Reshaping a nanobody's grip on a TetR-family regulator, one mutation at a time

Target, a TetR-family regulatory protein from Actinomycetes (possibly one domain of it): MNEHAEGSSTRRKLLDAARSEFAENGIAGGRVNRIAERAGVNKERIYGYFGSKEKLFDAVIMEALTELGQAHPLTQETDLDEYIGAVFDFHRARPDLLRLLMWESLHYRKEDLPSDEARSQVYLDKVQSLAQLIGREADARTAISLFSLIGIAAWPSTVPQLLTMVTGGTEPAVDEATLRASIIELGKRAIGA

Starting binder, a nanobody of 114 residues: QVQLQESGGGLVQAGGSLRLSCAASGSISSNDSMGWYRQAPGKQREFVAISGGSIIVYAGSVKGRFTISRDNAKNTVYLQMNSLEPEDTAVYYCNVAKGYVEYWGQGTQVTVSA

Computed backbone of the complex, before any changes:
């Protein structure tokens, strides 16, 4: 009876299937037929809900970023050690989110990036929260600080082969706890906290 | 392919406890991610907890109240939910991520009455 409720479930199935397909194969390598098959629906539903493969990818990215943000919100009351640690841990456990961002970066030239006001607002809100947390203005320096902090927390999961090579000769060998503590320390120093 | 079966949902009074289980079929390594998400009516699905390798991550809203654990020999992940609140009412979904490919369960309803 309720096409709206069925439509919500179908839309969910498509987003979940698309996330896996795009994380594995990229935007260009992702195939609408495989997404539809994995979701168990007709491919026409993709165009009906999203309009295009690229818009489906944009929806996947926005959902992934929203999930991370909801799980580990950055507010003026946030413990910065806990925040950096949680972002690090999330990316270590779920490398698919970073892979989606890397595919986006490889696919779009800077001038061709899709406009997305909702996505931009998420980052503007985070910049404002960080500014309040560290007692600074929400200006370009704070925005670059946030960008750099996220990068430090994500880097070990972005290029794990490089991490392995850089740390492979140390004594004692670097374990995850030592890496995590070092990442938290570096992230705090990067923003002057 | 991986198939997931959740169990353990139900109705419980506020302050009570429930234990969710999710058994996975197929090949799952200890480094693959297994975890839990939830969706309340009218809201977006949100992250609850993930276990992968030696790493465990909790959403802030459940930290200290929920505990994820896994039995790798049985390809099963558990969510022990203590001190339940009405706001925890949702369909809870099991999630497995093998590399970049995700698998989802059908969900199990958890209802916490005041």
């Amino acid at each position: 009876m309720n096409e709206h409720a069925e439509g919500s479930s179908t839309r969910r199935k498509l987003l979940d299937a698309a996330r896996s397909e795009f994380a594995e194969n990229g935007i260009a390598g992702g195939r609408v037929n495989r997404i539809a098959e994995r979701a168990g629906v007709n491919k026409e539903r993709i165009y009906g809900y999203f309009g295009s493969k690229e818009k489906l990818f944009d929806a996947v990215i926005m959902e992934a970023l929203t999930e991370l943000g909801q799980a580990h919100p950055l507010t003026q009351e946030t413990d910065l050690d806990e925040y950096i640690g949680a972002v690090f841990d999330f990316h270590r456990a779920r490398p698919d989110l970073l892979r989606l961002l890397m595919w986006e970066s490889l696919h779009y030239r800077k001038e061709d990036l899709p406009s997305d006001e909702a996505r931009s607002q998420v980052y503007l809100d985070k910049v404002q929260s960080l500014a309040q947390l560290i007692g600074r203005e929400a200006d370009a320096r704070t925005a670059i600080s946030l960008f750099s902090l996220i990068g430090i927390a994500a880097w070990p999961s972005t290029v794990p082969q490089l991490l392995t090579m850089v740390t492979g000769g140390t004594e004692p060998a670097v374990d995850e706890a030592t890496l995590r503590a070092s990442i938290i320390e570096l992230g705090k120093r990067a923003i002057g906290a | 392919q991986v198939q997931l079966q959740e169990s353990g949902g139900g109705l419980v009074q506020a302050g009570g406890s429930l234990r969710l289980s999710c058994a996975a079929s197929g090949s799952i390594s200890s480094n693959d991610s297994m975890g839990w998400y939830r969706q309340a009516p009218g809201k977006q699905r949100e992250f609850v907890a993930i276990s992968g390798g030696s790493i465990i991550v909790y959403a802030g809203s459940v930290k200290g109240r929920f505990t994820i654990s896994r039995d790798n020999a049985k390809n099963t992940v558990y969510l022990q939910m203590n001190s339940l609140e009405p706001e925890d009412t949702a369909v809870y979904y099991c999630n497995v991520a093998k590399g970049y490919v995700e698998y989802w369960g059908q969900g199990t309803q958890v209802t916490v009455s005041a």

TetR-family proteins are typically transcription regulators that bind DNA. The site on this one is mostly helical, with H72 and R94 in loops. It mixes charged residues (R12, D16, E24, E67, D89, R92, R94, D96, R99) with less polar spots at A23, A71, F90, A93 and P95.

The starting nanobody meets it with framework, CDR2 and CDR3 residues. In the framework, Y37 lies against the target's E67, R45 forms a salt bridge with D16, F47 covers A71 and W104 rests on D16. In CDR2, I55 and V57 sit over D89, R92 and F90. In CDR3, Y100 reaches A23, E24, P95, D96 and R99, while E102 pairs with R94. Binder numbers simply count along the chain.

Structures and verdicts alike are computed, not measured: each mutation's effect is inferred from how favorably a structure prediction model rates the interface. Each round changes the incumbent, meaning the best design up to that point.

1. Binding of the binder after A97→Q is predicted to be better than that of the incumbent, here the starting design. Residue 97 is in CDR3, where the alanine makes only a small contact with the target's R94. Glutamine still touches R94, but also hydrogen-bonds to it and to D96. A likely reason for the gain is that a longer, polar, uncharged side chain can satisfy charged neighbors that alanine cannot. Q97 is carried forward.

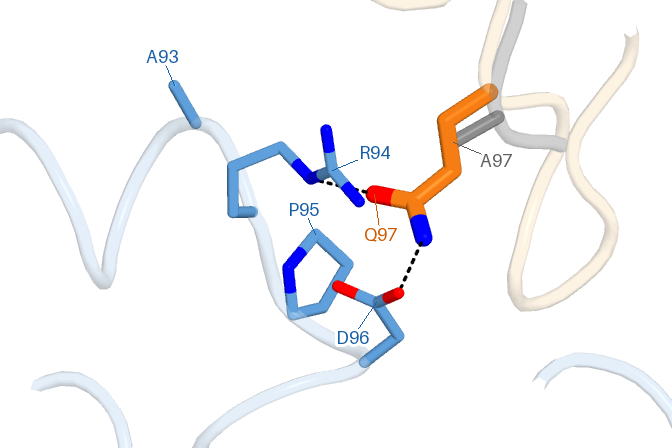
Close-up of A97→Q, with the old side chain in gray, the new one in orange and target residues A93, R94, P95 and D96 in blue. In every panel, a dashed line is a polar contact in that particular model; the description keeps to bonds found in a majority of the models.

2. From what the model says, Y100→T likely diminishes binding. In the incumbent, this CDR3 tyrosine lies against the target's A23, E24, P95 and R99. Threonine keeps contact with A23, E24 and R99 but loses P95, and the neighboring V101 lets go of S20 and E24. The smaller side chain, with no aromatic ring, probably covers too little of this patch. The incumbent keeps Y100.

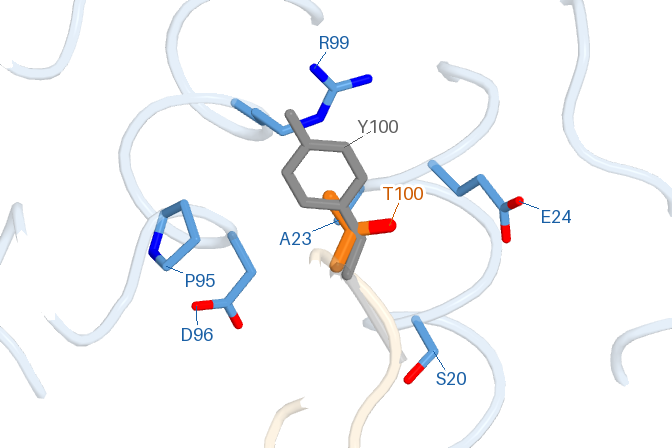
Close-up of Y100→T, with target residues S20, A23, E24, P95, D96 and R99.

3. The A59→M variant, set against the incumbent, is predicted to be an equivalent binder of the target. A59, in CDR2, sits against the target's A71. Methionine is larger and more flexible, yet its modelled contact with A71 is slighter than alanine's. The extra nonpolar bulk apparently finds no useful surface to cover. The incumbent stays as it was.

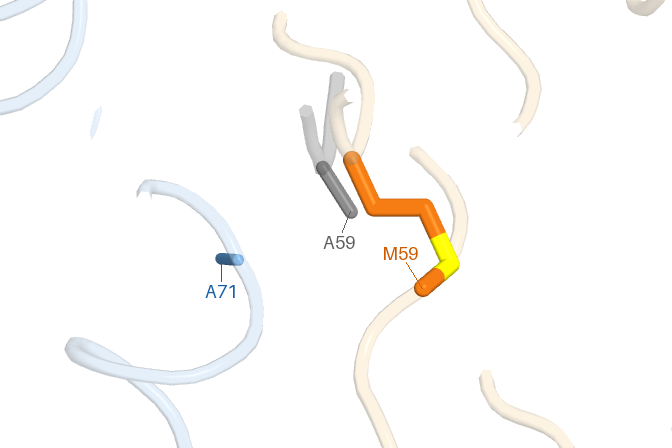
Close-up of A59→M, with target residue A71.

4. Carrying I55→D, the binder is predicted to be a much weaker binder than the incumbent. I55 is a CDR2 residue whose greasy side chain rests on the target's D89 and R92. With aspartate, the model gives no pose reliable enough to read contacts from, so the cause is uncertain. One plausible reason is that a negative charge replaces nonpolar packing close to D89, which is itself negative. I55 remains.

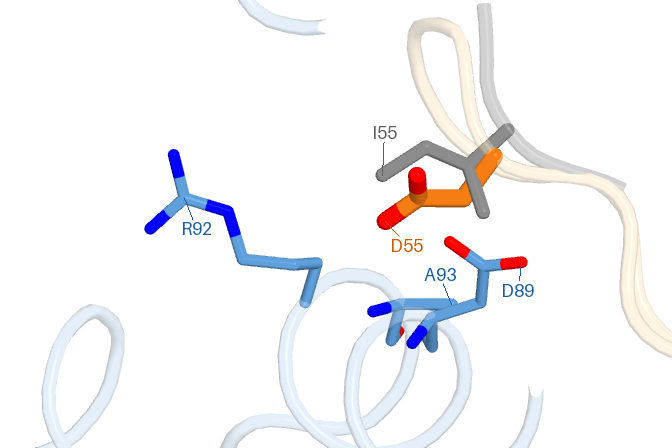
Close-up of I55→D, the variant laid onto the earlier design's pose, with target residues D89, R92 and A93.

5. The E102→S variant is predicted to bind more strongly than the incumbent. E102, in CDR3, has salt bridges with the target's R19 and R94, but it also sits near D96, a like charge. Serine gives up both salt bridges and keeps a hydrogen bond to R94. The hydrogen bond from the residue's own backbone to S20 survives too, while Q97 loses its contact with D96. Relief from the repulsion by D96 may outweigh the lost salt bridges, though the contacts alone don't prove it. S102 joins Q97 in the new incumbent.

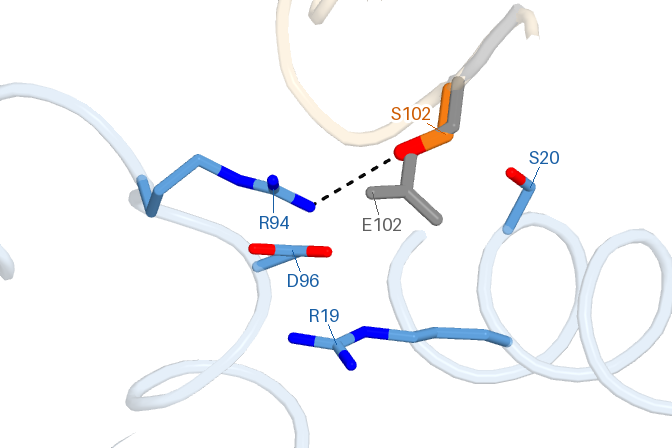
Close-up of E102→S, with target residues R19, S20, R94 and D96.

6. In the Y58→H variant, predicted recognition of the target is intact. Y58 is a CDR2 residue at the fringe of the interface, only grazing the target's H72. Histidine grazes the same residue just as lightly. With so little contact to lose or gain, the swap plausibly has little to act on. The incumbent is unchanged.

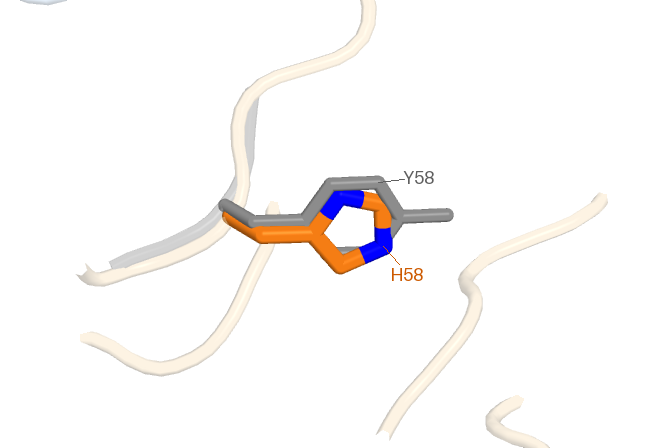
Close-up of Y58→H, where no target residue is close enough to be drawn.

7. Binding of the binder after S33→G is predicted to be on par with that of the incumbent. S33 is in CDR1, and its side chain hydrogen-bonds to the backbone of the target's A93. Glycine has no side chain, so that bond disappears and no steady contact replaces it. The bond therefore seems to contribute little here. S33 stays in the incumbent.

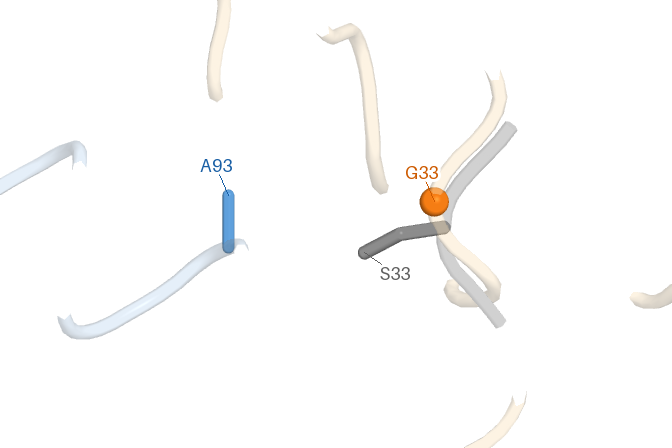
Close-up of S33→G, with target residue A93.

8. From what the model says, Y100→K likely diminishes binding by a large margin. The tyrosine's contacts with the target's A23 and P95 vanish, leaving lysine against E24 and R99. Around it, N95 loses its hydrogen bond to R94 and V101 its contacts with S20 and E24, although I50 gains F90. Lysine's positive charge near the equally positive R99 is a probable cause, along with the missing ring. The incumbent keeps its tyrosine.

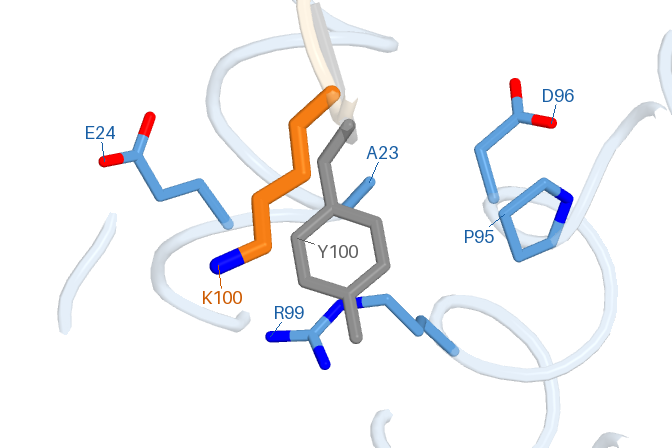
Close-up of Y100→K, with target residues A23, E24, P95, D96 and R99.

9. The V57→Y variant, set against the incumbent, is predicted to be a weaker binder of the target. V57, in CDR2, packs against D89 and F90. Tyrosine keeps F90, gives up D89, and adds contacts with H72 and A86 plus hydrogen bonds to H72 and the backbone of A71. Meanwhile, G60 loses its backbone pairing with A71, and N95 its bond to R94. The bulkier ring probably costs more in displaced neighbors than its new contacts return. V57 is retained.

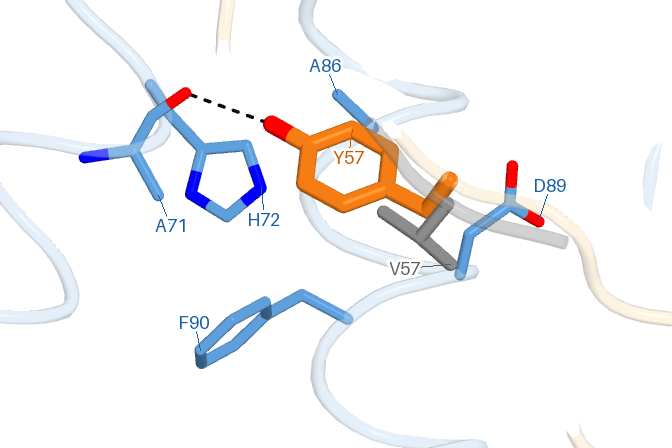
Close-up of V57→Y, with target residues A71, H72, A86, D89 and F90.

10. Carrying S33→I, the binder is predicted to be a much weaker binder than the incumbent. The serine's hydrogen bond to the backbone of A93 gives way to nonpolar packing on that same residue. I50 gains F90 and Y100 gains a hydrogen bond to R99, but N95 and S102 both lose their bonds to R94, and V101 loses E24. Since removing the side chain altogether was tolerated, the likely problem is isoleucine's bulk, not the missing bond. The incumbent still has S33.

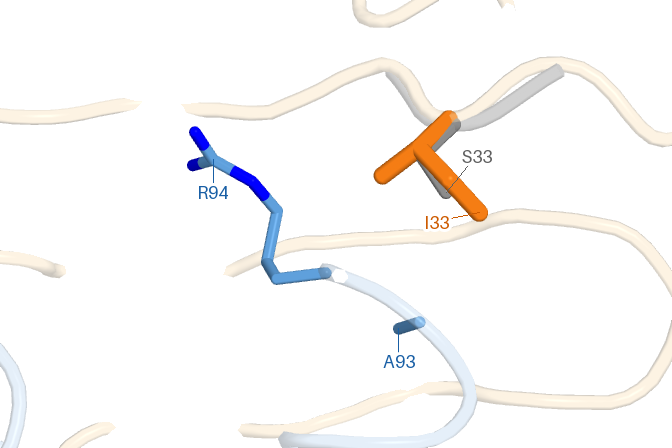
Close-up of S33→I, with target residues A93 and R94.

11. The S54→A variant is predicted to bind as strongly as the incumbent. S54 is in CDR2 but has no steady contact with the target, and neither does the alanine that replaces it. Losing a small hydroxyl that touches nothing on the target would be expected to matter little. The incumbent carries on with S54.

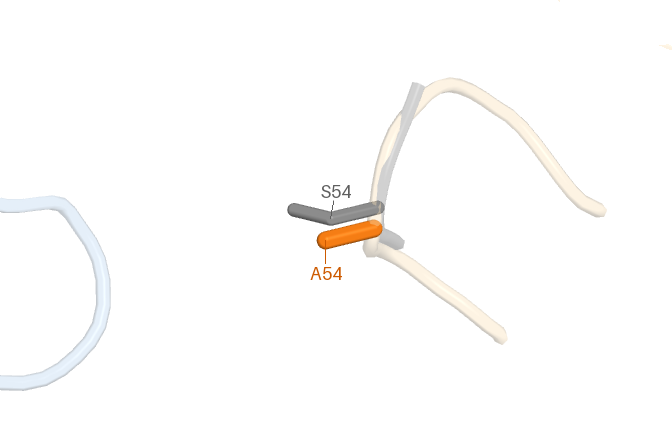
Close-up of S54→A, where no target residue is close enough to be drawn.

12. In the Y100→R variant, predicted recognition of the target is much poorer. Arginine still reaches A23 and R99 but drops E24 and P95, while N95 loses its bond to R94 and V101 its contact with E24. Arginine is long enough to reach across the patch, so size alone is unlikely to be the trouble; its positive charge beside R99 is the likelier one. Y100 holds its place.

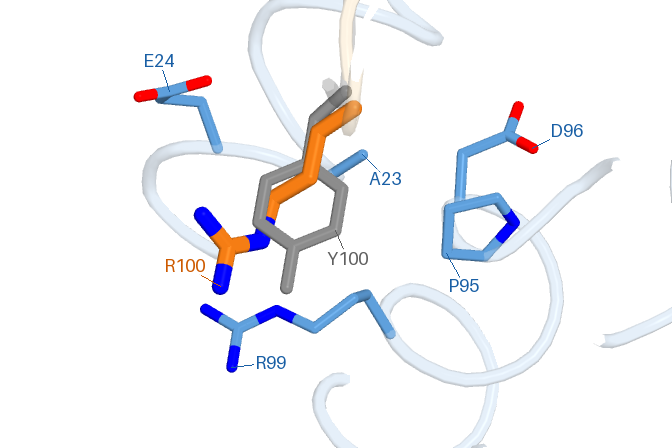
Close-up of Y100→R, with target residues A23, E24, P95, D96 and R99.

13. Binding of the binder after V57→A is predicted to be on par with that of the incumbent. Trimming this CDR2 valine removes its packing on F90 and leaves only a faint touch on D89. The valine's own contacts therefore seem to add little, and a small nonpolar residue appears to be enough. V57 stays.

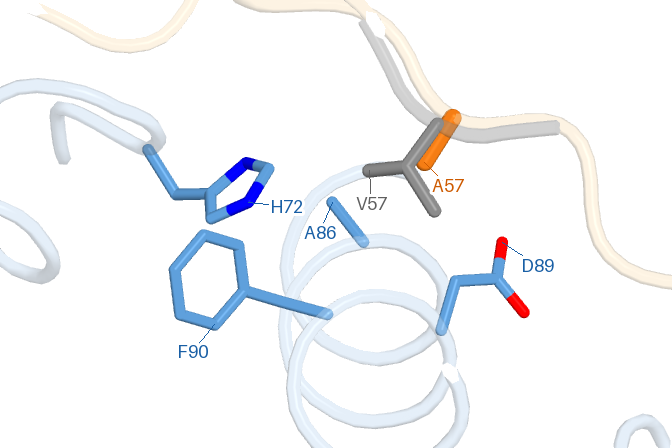
Close-up of V57→A, with target residues H72, A86, D89 and F90.

14. From what the model says, Y58→F likely has no effect on binding. Phenylalanine, which is tyrosine without the hydroxyl, brushes past A71 and H72. Elsewhere, Q44 loses its contact with T66, with no visible penalty. The hydroxyl at this fringe position is probably dispensable. The incumbent keeps Y58.

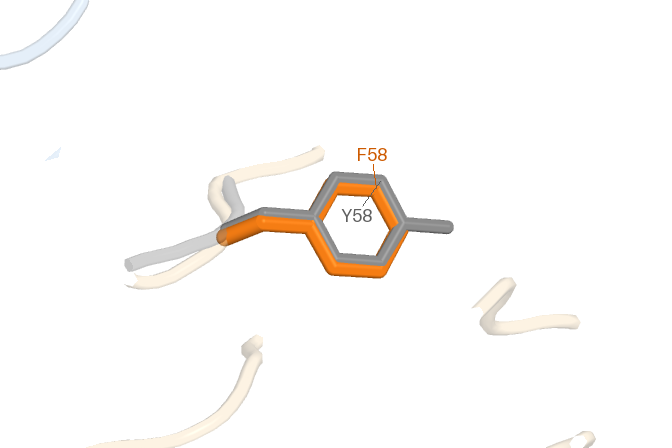
Close-up of Y58→F, where no target residue is close enough to be drawn.

15. The Y100→F variant, set against the incumbent, is predicted to be an equivalent binder of the target. Phenylalanine preserves every contact the tyrosine makes, with A23, E24, P95 and R99. That suggests the aromatic ring does the work here and the hydroxyl is optional. The incumbent is left unchanged, with Y100 in place.

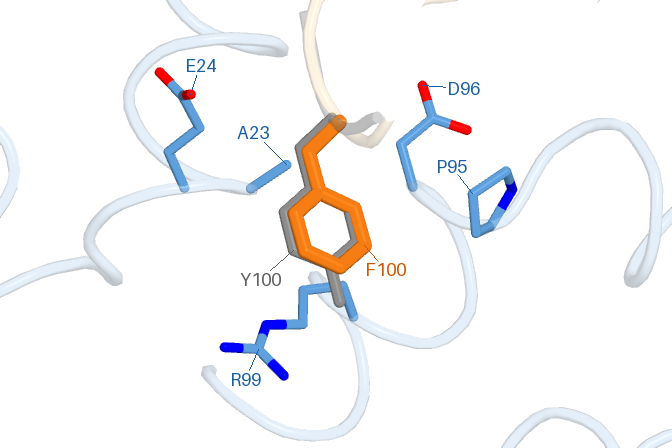
Close-up of Y100→F, with target residues A23, E24, P95, D96 and R99.

The best design overall is therefore the starting nanobody with A97→Q/E102→S. It is predicted to be a far stronger binder than the start, with moderate confidence in its modelled interface.

Final binder: QVQLQESGGGLVQAGGSLRLSCAASGSISSNDSMGWYRQAPGKQREFVAISGGSIIVYAGSVKGRFTISRDNAKNTVYLQMNSLEPEDTAVYYCNVQKGYVSYWGQGTQVTVSA

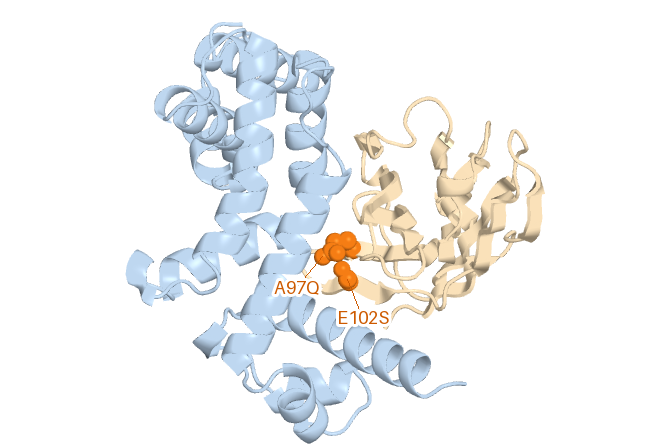
The whole final complex, with the target in pale blue, the binder in pale orange and the side chains that differ from the start as orange spheres.

What does this target want from a binder? The predictions favor a flat aromatic at position 100, set against A23, E24, P95 and R99. Tyrosine and phenylalanine serve equally; threonine falls short, and lysine and arginine do much worse near R99. Beside it, around R94 and D96, they favor uncharged polar side chains: glutamine over alanine at 97, and serine over glutamate at 102.

In CDR2, position 55 appears to need a nonpolar residue over D89 and R92, and aspartate is one to avoid. Position 57 accepts valine or alanine but not the bulk of tyrosine. In CDR1, position 33 should stay small: serine and glycine are both tolerated, isoleucine is not. Positions 54, 58 and 59 look permissive for the changes tried, so they offer little leverage.

Y37, R45, F47 and W104 also make framework contacts in the model, with E67 and R94, R12 and D16, A71 and F90, and D16 respectively. None was varied, so keeping them is a sensible default, not a tested lesson. Above all, the predictions favor matching the charges around R94, D96 and R99 with care, and checking whether a new side chain disturbs its neighbors before counting the contacts it adds.